The starting design was an antibody Fv set against a PadR family transcriptional regulator from Halobacteria, possibly a single domain of it.

Target: MFELTGFQRDLLYVIASLDRPSGQAVKELFEEDVGEVNHGRLYPNLDTLVNRSLVSKGQLDRRTNYYEITEEGLELLRERRAWENRMVEFLD

Starting design: VH: QVQLVQSEAEVKKPGSSVKVSCKASGGTFDNYVISWVRQAPGQGLEWMGGIYTNNGETNYAQKFQGRVTITADKSTSTAYMELSSLRSEDTAVYYCARHFQGKRRSSNVRFTYWGQGTLVTVSS VL: DIQMTQSPSSLSASVGDRVTITCRASQSIYSFLNWYQQKPGKAPKLLIYAASSLQSGVPSRFSGSGSGTDFTLTISSLQPEDFATYYCQQYYTYPLTFGQGTKVEIK

Here is the predicted structure of the unmutated complex.
């Protein structure tokens, strides 16, 4: 099973937090919280998440796509949080 | 680069209305609440209300309920605030500002980007 | 509505001073509190969110602390560009409310 990079996981969290965001909305929130990202890095990684069925892609209009986390994507994030809680339990 | 550009300063008579615009550029117009915050001369900041850009849903401070109308036009990426029945105490700088809106009542209410402000002067 | 009360209303300080501003909420707002800086004629600028998280691009001399009802903004070594008015703002519930402001003036 292919494992997500840190960047891809961060994108998945950002998408999950928003309401069917455009790629531009994903980029802007990511840049507020995590760090700068350009189009050449962003969109291939969004496509990877879509190809892995962790995110679905639709159209807001003729020029703009939206992204939405799938149930499979939500389960991956739940498993990641459980693992993180075990690794750094002392932070609680 | 995200910018919120507001309409020019206005001078109004008591009893009239004002409509201030806030045009978003350099970024997306989805998944934000556009809020309006005013500041009377020498006074603090006062939140008036906001509009969710995805569906046009509004929330108003009770003080302004019935006098304020906040709207948005997705095709021009512009939000509007109209305040009616103006009085001298409505003289203020009116700011627009935005924050991300999450799927639920969000802990992400932080106003990262603000418009430059629009001075509205109400005098006879 | 949740009232936000800042103290002091104003203060005079010199470059290099440690400055502390407090903000009290009329009920628990947990950590749903922001701090803003505003210079004359300018829009507010976000400094701190979630009571203690530093906004990107804000100097590390700014810090926030507190939870529940009592919050503090600290400037560890005041710089010339820090002379401004500072506001706290709660976002626990609507309406969003701001403190009345603290003006930091040059001594």
């Amino acid at each position: 099973m292919f494992e997500l990079t840190g960047f891809q996981r961060d994108l998945l969290y950002v998408i999950a937090s928003l309401d069917r965001p455009s790629g531009q909305a994903v980029k802007e929130l990511f840049e507020e919280d995590v760090g700068e990202v350009n189009h050449g890095r962003l969109y291939p990684n969004l496509d990877t998440l879509v190809n892995r069925s962790l995110v679905s892609k639709g159209q807001l209009d003729r020029r703009t796509n939206y992204y939405e986390i799938t149930e499979e994507g939500l389960e991956l994030l739940r498993e990641r949080r459980a693992w993180e809680n075990r690794m750094v339990e002392f932070l609680d | 680069q995200v910018q919120l550009v507001q309409s020019e300063a206005e001078v109004k008579k008591p009893g009239s209305s004002v409509k201030v615009s806030c045009k978003a550029s350099g970024g997306t117009f989805d998944n934000y609440v556009i809020s309006w915050v005013r500041q009377a001369p020498g006074q603090g900041l006062e939140w008036m209300g906001g509009i969710y850009t995805n569906n046009g849903e509004t929330n108003y401070a009770q003080k302004f309920q019935g006098r304020v109308t906040i709207t948005a036009d997705k095709s021009t990426s512009t939000a509007y605030m109209e305040l009616s029945s103006l009085r001298s105490e409505d003289t203020a700088v009116y700011y627009c500002a935005r924050h991300f809106q999450g799927k639920r009542r969000s802990s992400n209410v932080r106003f990262t980007y603000w418009g430059q402000g629009t001075l509205v002067t109400v005098s006879s | 509505d949740i009232q936000m009360t800042q103290s002091p209303s104003s203060l005079s300080a010199s470059v290099g001073d440690r400055v502390t501003i407090t903000c009290r909420a009329s009920q628990s707002i947990y950590s749903f509190l922001n701090w803003y800086q505003q210079k004359p004629g300018k829009a507010p600028k976000l400094l701190i969110y979630a009571a203690s998280s530093l906004q990107s691009g804000v100097p590390s001399r700014f810090s926030g602390s507190g939870s529940g009802t009592d919050f503090t903004l600290t400037i560890s070594s005041l710089q010339p560009e820090d002379f401004a008015t500072y506001y706290c703002q709660q976002y626990y519930t609507y309406p969003l409310t701001f403190g009345q402001g603290t003006k930091v003036e040059i001594k």

All structures and binding effects were computed, not measured. Binder residues are marked HC (heavy chain) or LC (light chain) and numbered sequentially along each chain; unmarked residues are the target's.

The heavy chain lay across a helix and neighboring loops. HC Arg98 formed a salt bridge with Glu28, and HC Arg110 with Glu32 and Asp33. HC Phe100 rested on Glu28, Leu29 and Glu32, while HC Lys103 bonded to the backbone of Ala16 and Ser17. CDR-H1 and CDR-H2 made hydrogen bonds around Asp19 and Ser22. Each variant was compared with the reference, the best design up to that point.

## Variant 1: HC Phe100 to Asp

Checked in silico, HC Phe100 to Asp looked like a downgrade. The variant could not be placed reliably, so its contacts were unknown. Plausibly it suffered from trading a ring that covered Leu29 for a negative charge beside Glu28 and Glu32.

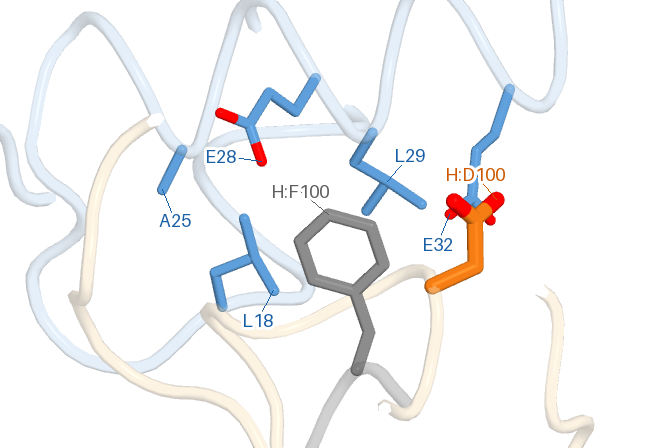
HC Phe100 to Asp, laid onto the earlier pose near Glu28, Leu29 and Glu32, with the old side chain gray, the new one orange and target residues blue. Only one of the repeated predictions is pictured each time, with dashes for its possible hydrogen bonds; a bond that most other predictions lack is treated as absent in the text.

## Variant 2: HC Gly102 to Leu

The predicted affinity of HC Gly102 to Leu came out ahead, making it the reference. Glycine had only grazed Ser17; leucine also brushed Leu18 and Leu29. These light, nonpolar contacts may have outweighed losses elsewhere, including the hydrogen bond from HC Tyr52 to Asp19.

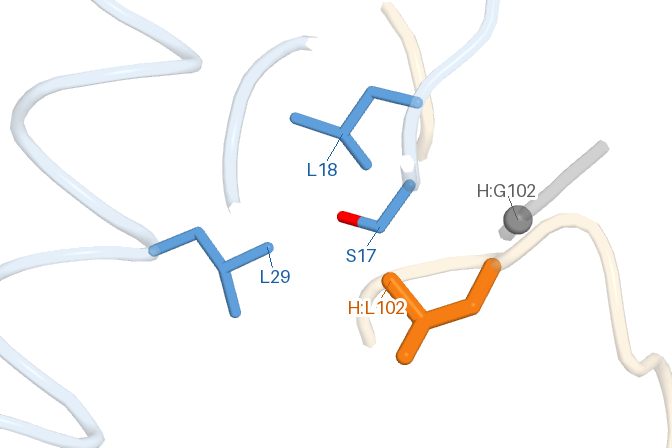
HC Gly102 to Leu beside Ser17, Leu18 and Leu29.

## Variant 3: HC Leu102 to Asn

HC Leu102 to Asn seemed to diminish computed affinity. Asparagine lost touch with Leu29 and skimmed Asp19 instead, while HC Asp30 gave up its bonds to Ser22 and neared the like-charged Asp61. A polar amide probably suited the target's leucines less well.

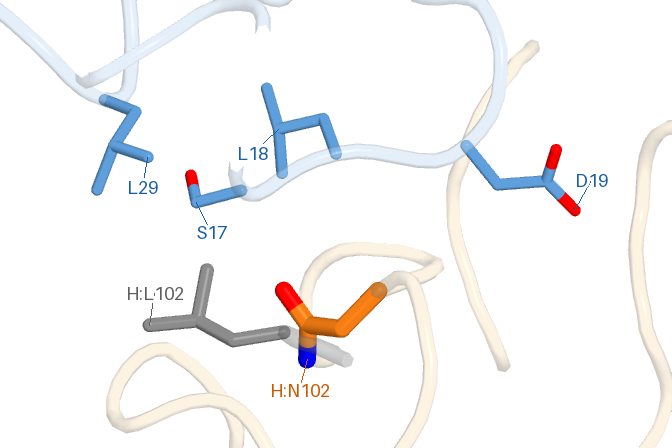
HC Leu102 to Asn among Ser17, Leu18, Asp19 and Leu29.

## Variant 4: HC Phe100 to Asn

With HC Phe100 to Asn, the modelled binder gripped the target less well. Asparagine kept Leu29 and hydrogen-bonded to Glu32, but no longer lay against Ala25 or Glu28. One bond apparently could not replace the ring's broad surface.

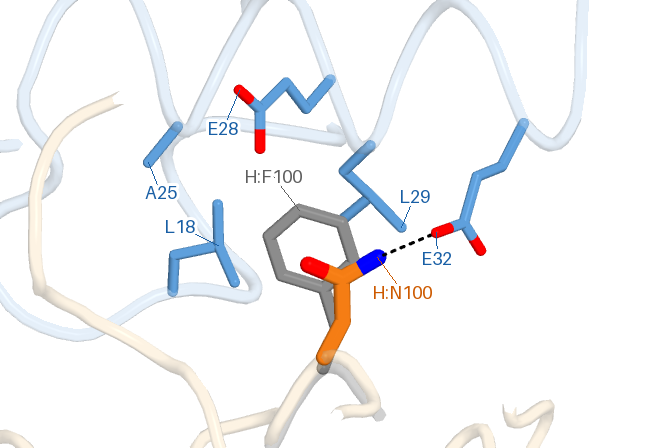
HC Phe100 to Asn near Ala25, Glu28, Leu29 and Glu32.

## Variant 5: HC Gly27 to Arg, LC Tyr49 to Pro

For HC Gly27 to Arg with LC Tyr49 to Pro, predicted binding stayed about the same, and the reference stood. The arginine leaned on Arg63, adding contact but bringing like charges together. The proline lost tyrosine's faint touch on Asp33. The swaps may have cancelled or mattered little.

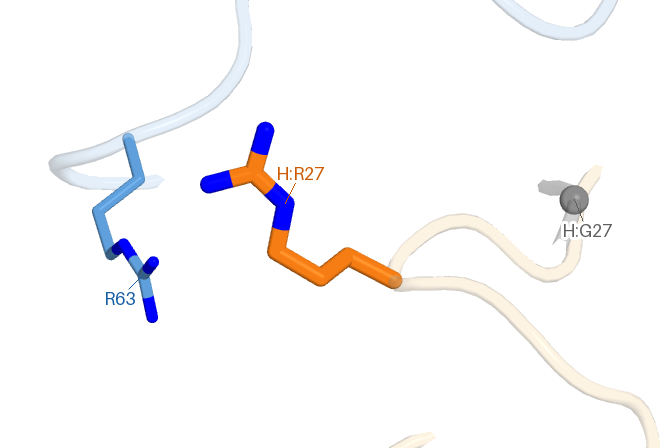
HC Gly27 to Arg beside Arg63, with the old binder laid onto the new pose.

## Variant 6: HC Leu102 to Asp, HC Lys103 to Ser

In silico, HC Leu102 to Asp with HC Lys103 to Ser looked like a step down. Aspartate lost Leu29 and approached Asp19, probably an unwelcome neighbor. Serine preserved the bonds to the backbone of Ala16 and Ser17, but not lysine's packing against Ser17. Either swap could have been responsible.

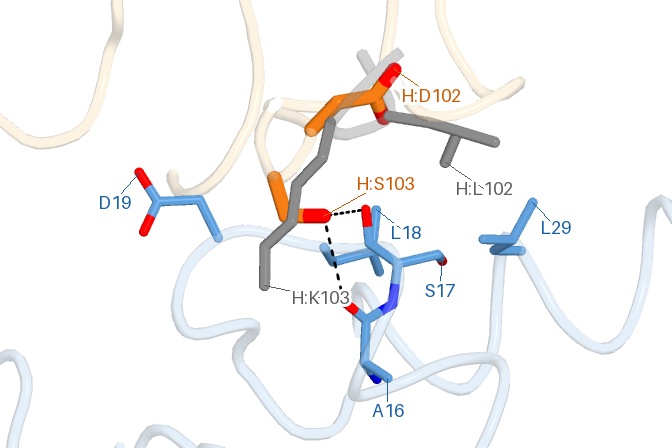
HC Leu102 to Asp and HC Lys103 to Ser near Ala16, Ser17, Leu18, Asp19 and Leu29.

## Variant 7: HC Thr112 to Ile

HC Thr112 to Ile came out ahead in predicted affinity and was carried forward. At the base of CDR-H3, a hydrogen bond to Glu32 gave way to packing against the same residue. Glutamate has a hydrocarbon stem, and covering it may have been worth more than a bond that water could also supply.

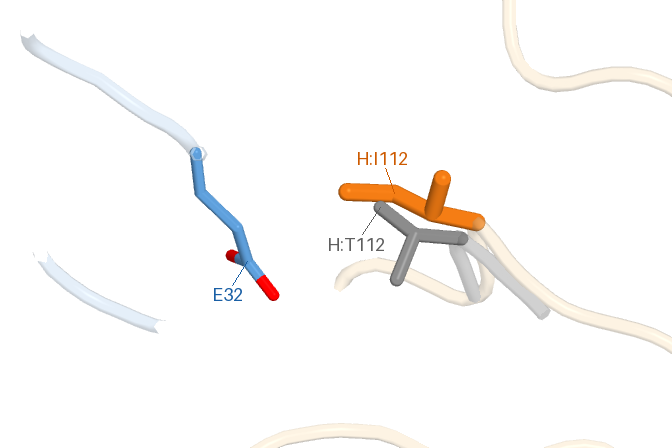
HC Thr112 to Ile beside Glu32.

## Variant 8: HC Gln101 to Val

HC Gln101 to Val appeared to weaken modelled binding. Glutamine had grazed Leu18, and valine grazed both Ser17 and Leu18. Such marginal contacts did not explain the decline.

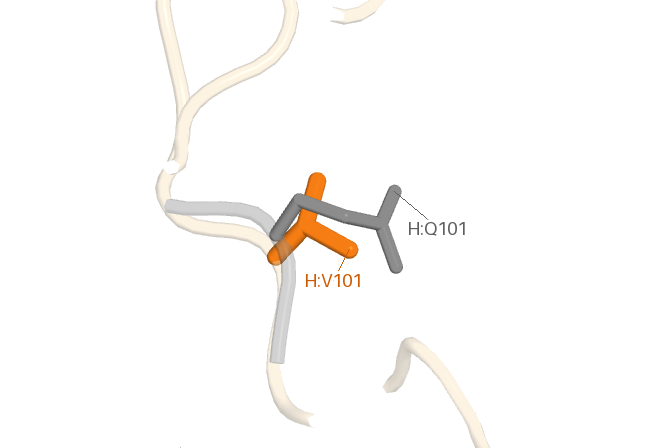
HC Gln101 to Val, with no target residue close enough to be drawn.

## Variant 9: HC Tyr52 to Lys

With HC Tyr52 to Lys, the predicted grip was worse. Tyrosine had lightly touched Asp19, but lysine found no lasting partner, despite that acid's opposite charge. CDR-H1 also shifted: HC Asp30 lost its bonds to Ser22 as HC Asn31 gained contacts from Arg20 to Ser22.

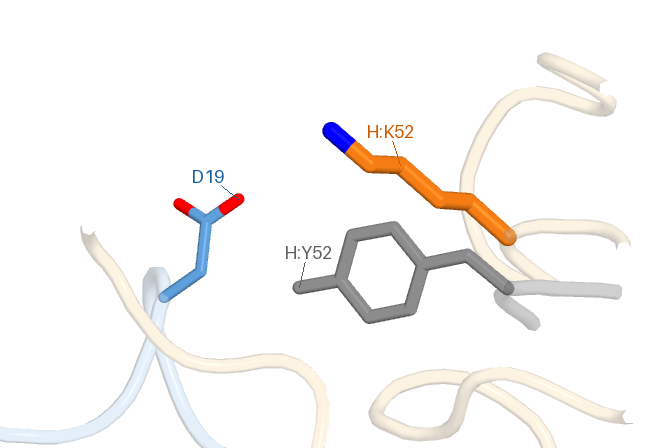
HC Tyr52 to Lys near Asp19.

## Variant 10: HC Asn31 to His, HC Gln101 to Leu

For HC Asn31 to His with HC Gln101 to Leu, computed binding improved, and both entered the reference. Asparagine had contacted Leu18 and the Asp19 backbone; histidine lay against Pro21 and Ala25, nonpolar surfaces suited to a ring. Leucine, like glutamine, only skimmed Leu18. CDR-H1 lost its bonds to Ser22, while HC Val2, HC Thr28 and HC Tyr32 gained contacts with Glu28. Neither swap could be credited alone.

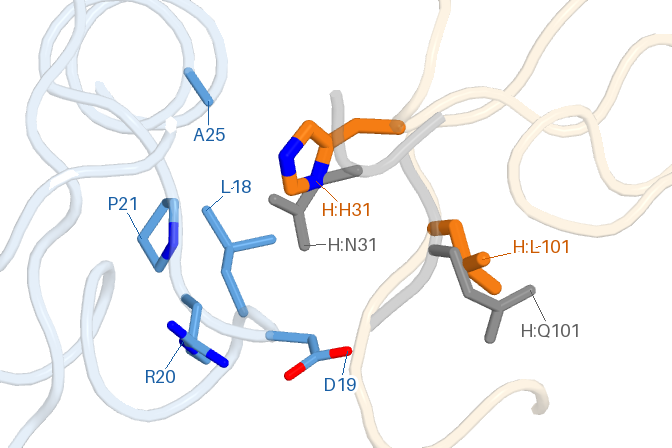
HC Asn31 to His and HC Gln101 to Leu near Leu18, Asp19, Pro21 and Ala25.

## Variant 11: HC Leu102 to Lys

Examined in silico, HC Leu102 to Lys looked like a poorer binder. Leucine by then sat against Ser17 and Leu29. Lysine kept Leu29 and formed a salt bridge with Asp33, but lost Ser17. As with asparagine, the position seemed to prefer a nonpolar side chain, even with an ion pair available.

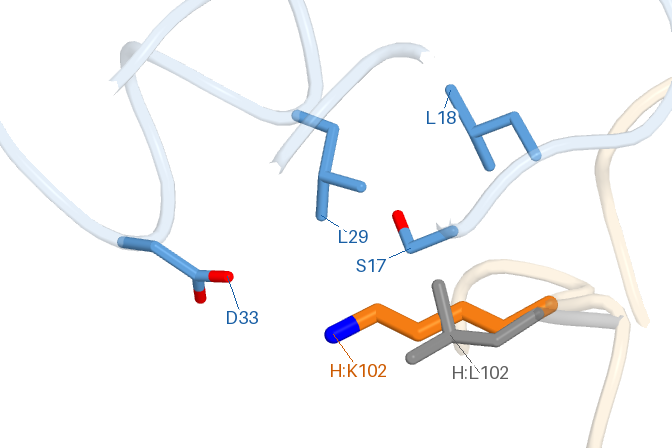
HC Leu102 to Lys among Ser17, Leu18, Leu29 and Asp33.

## Variant 12: HC Arg110 to Tyr

The predicted affinity of HC Arg110 to Tyr fell far behind. Arginine had bridged both Glu32 and Asp33, whereas tyrosine merely brushed Asp33, and HC Phe100 slipped off Ala25. The adjacent acids apparently needed a positive partner.

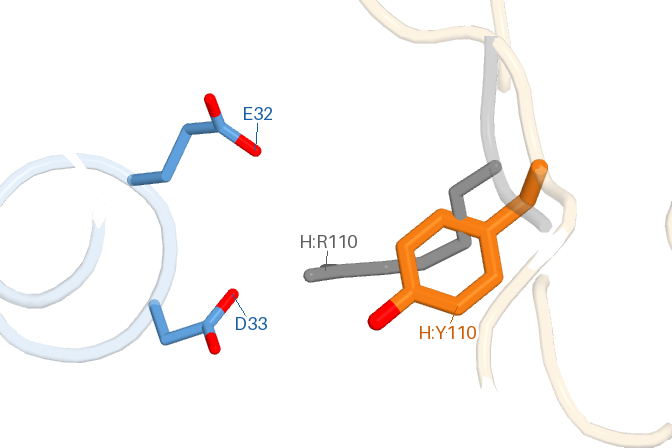
HC Arg110 to Tyr beside Glu32 and Asp33.

## Variant 13: HC Tyr32 to His, HC Phe100 to Tyr

HC Tyr32 to His with HC Phe100 to Tyr seemed to cut computed affinity sharply. The shorter histidine lost the hydrogen bond and packing with Glu28. The new tyrosine bonded to Glu32 but left Ala25. HC Arg98 also lost its salt bridges to Glu28 and Glu32, perhaps the greatest cost, though which swap caused this was unresolved.

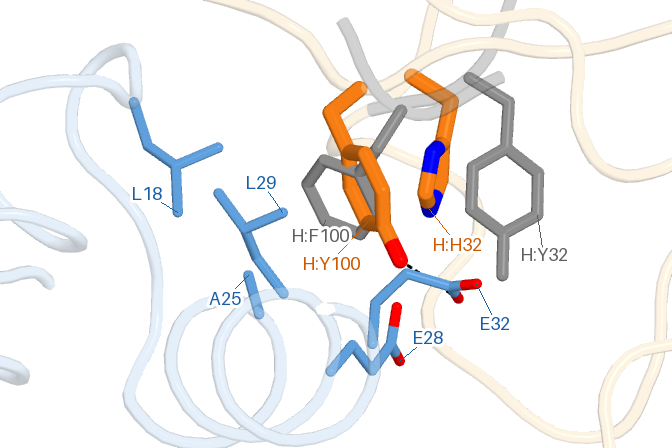
HC Tyr32 to His and HC Phe100 to Tyr near Ala25, Glu28, Leu29 and Glu32.

## Variant 14: LC Ser56 to Glu

With LC Ser56 to Glu, the binder was predicted to hold the target better, and the swap was kept. In CDR-L2, serine had just reached Glu32; glutamate lay along Asp33, Val34 and Gly35. LC Tyr49 gained a hydrogen bond to Asp33, and HC Asn108 one to Glu32. The wider contact presumably mattered more than the added negative charge.

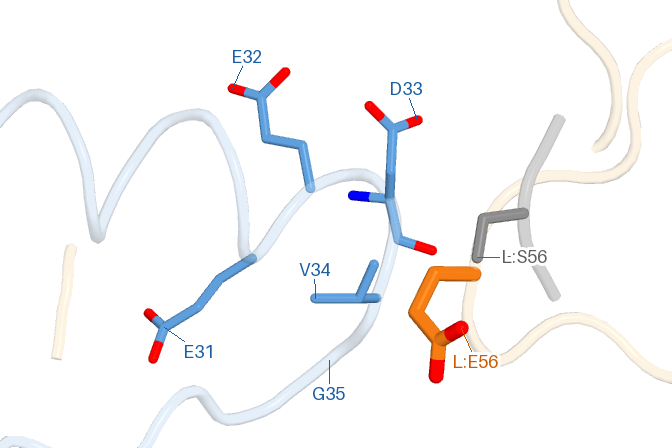
LC Ser56 to Glu beside Glu32, Asp33, Val34 and Gly35.

## Variant 15: HC Arg98 to Ser

For HC Arg98 to Ser, predicted binding deteriorated greatly. Arginine had paired with Glu28 and Glu32, and the short, neutral serine held neither. HC Leu102 also came away from Ser17 and Leu18, suggesting that the salt bridges had helped seat the whole loop.

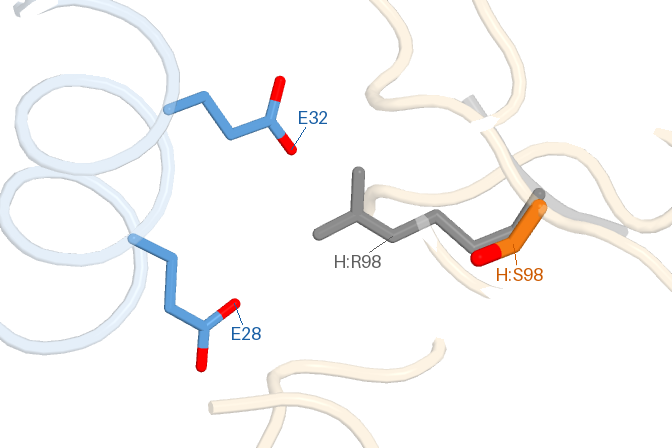
HC Arg98 to Ser near Glu28 and Glu32.

## The resulting design

Variant 14 was the best overall, with a confidently modelled interface and far better predicted binding than the start. It carried HC Asn31 to His, HC Gln101 to Leu, HC Gly102 to Leu, HC Thr112 to Ile and LC Ser56 to Glu.

Final design: VH: QVQLVQSEAEVKKPGSSVKVSCKASGGTFDHYVISWVRQAPGQGLEWMGGIYTNNGETNYAQKFQGRVTITADKSTSTAYMELSSLRSEDTAVYYCARHFLLKRRSSNVRFIYWGQGTLVTVSS VL: DIQMTQSPSSLSASVGDRVTITCRASQSIYSFLNWYQQKPGKAPKLLIYAASSLQEGVPSRFSGSGSGTDFTLTISSLQPEDFATYYCQQYYTYPLTFGQGTKVEIK

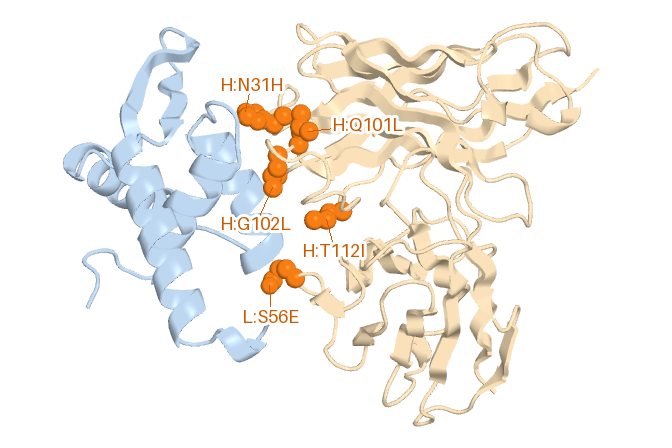
The whole final complex, with the target pale blue, the binder pale orange and side chains that differ from the start as orange spheres.

The predictions favored arginines at HC 98 and HC 110 to meet Glu28, Glu32 and Asp33, alongside nonpolar cover for Leu18, Ala25 and Leu29 from HC Phe100 and HC Leu102. At the edges, they favored side chains large enough to pack: HC Ile112 on Glu32, and LC Glu56 along Asp33 to Gly35. HC Tyr32 on Glu28, HC Lys103 at Ala16 and Ser17, and HC His31 on Pro21 and Ala25 completed the preferred interface, though none was tested alone.

They disfavored removing either arginine, putting polar or charged side chains at HC 100 or HC 102, and introducing valine at HC 101 or lysine at HC 52. At HC 100 and HC 102, a new hydrogen bond or salt bridge did not make up for lost packing.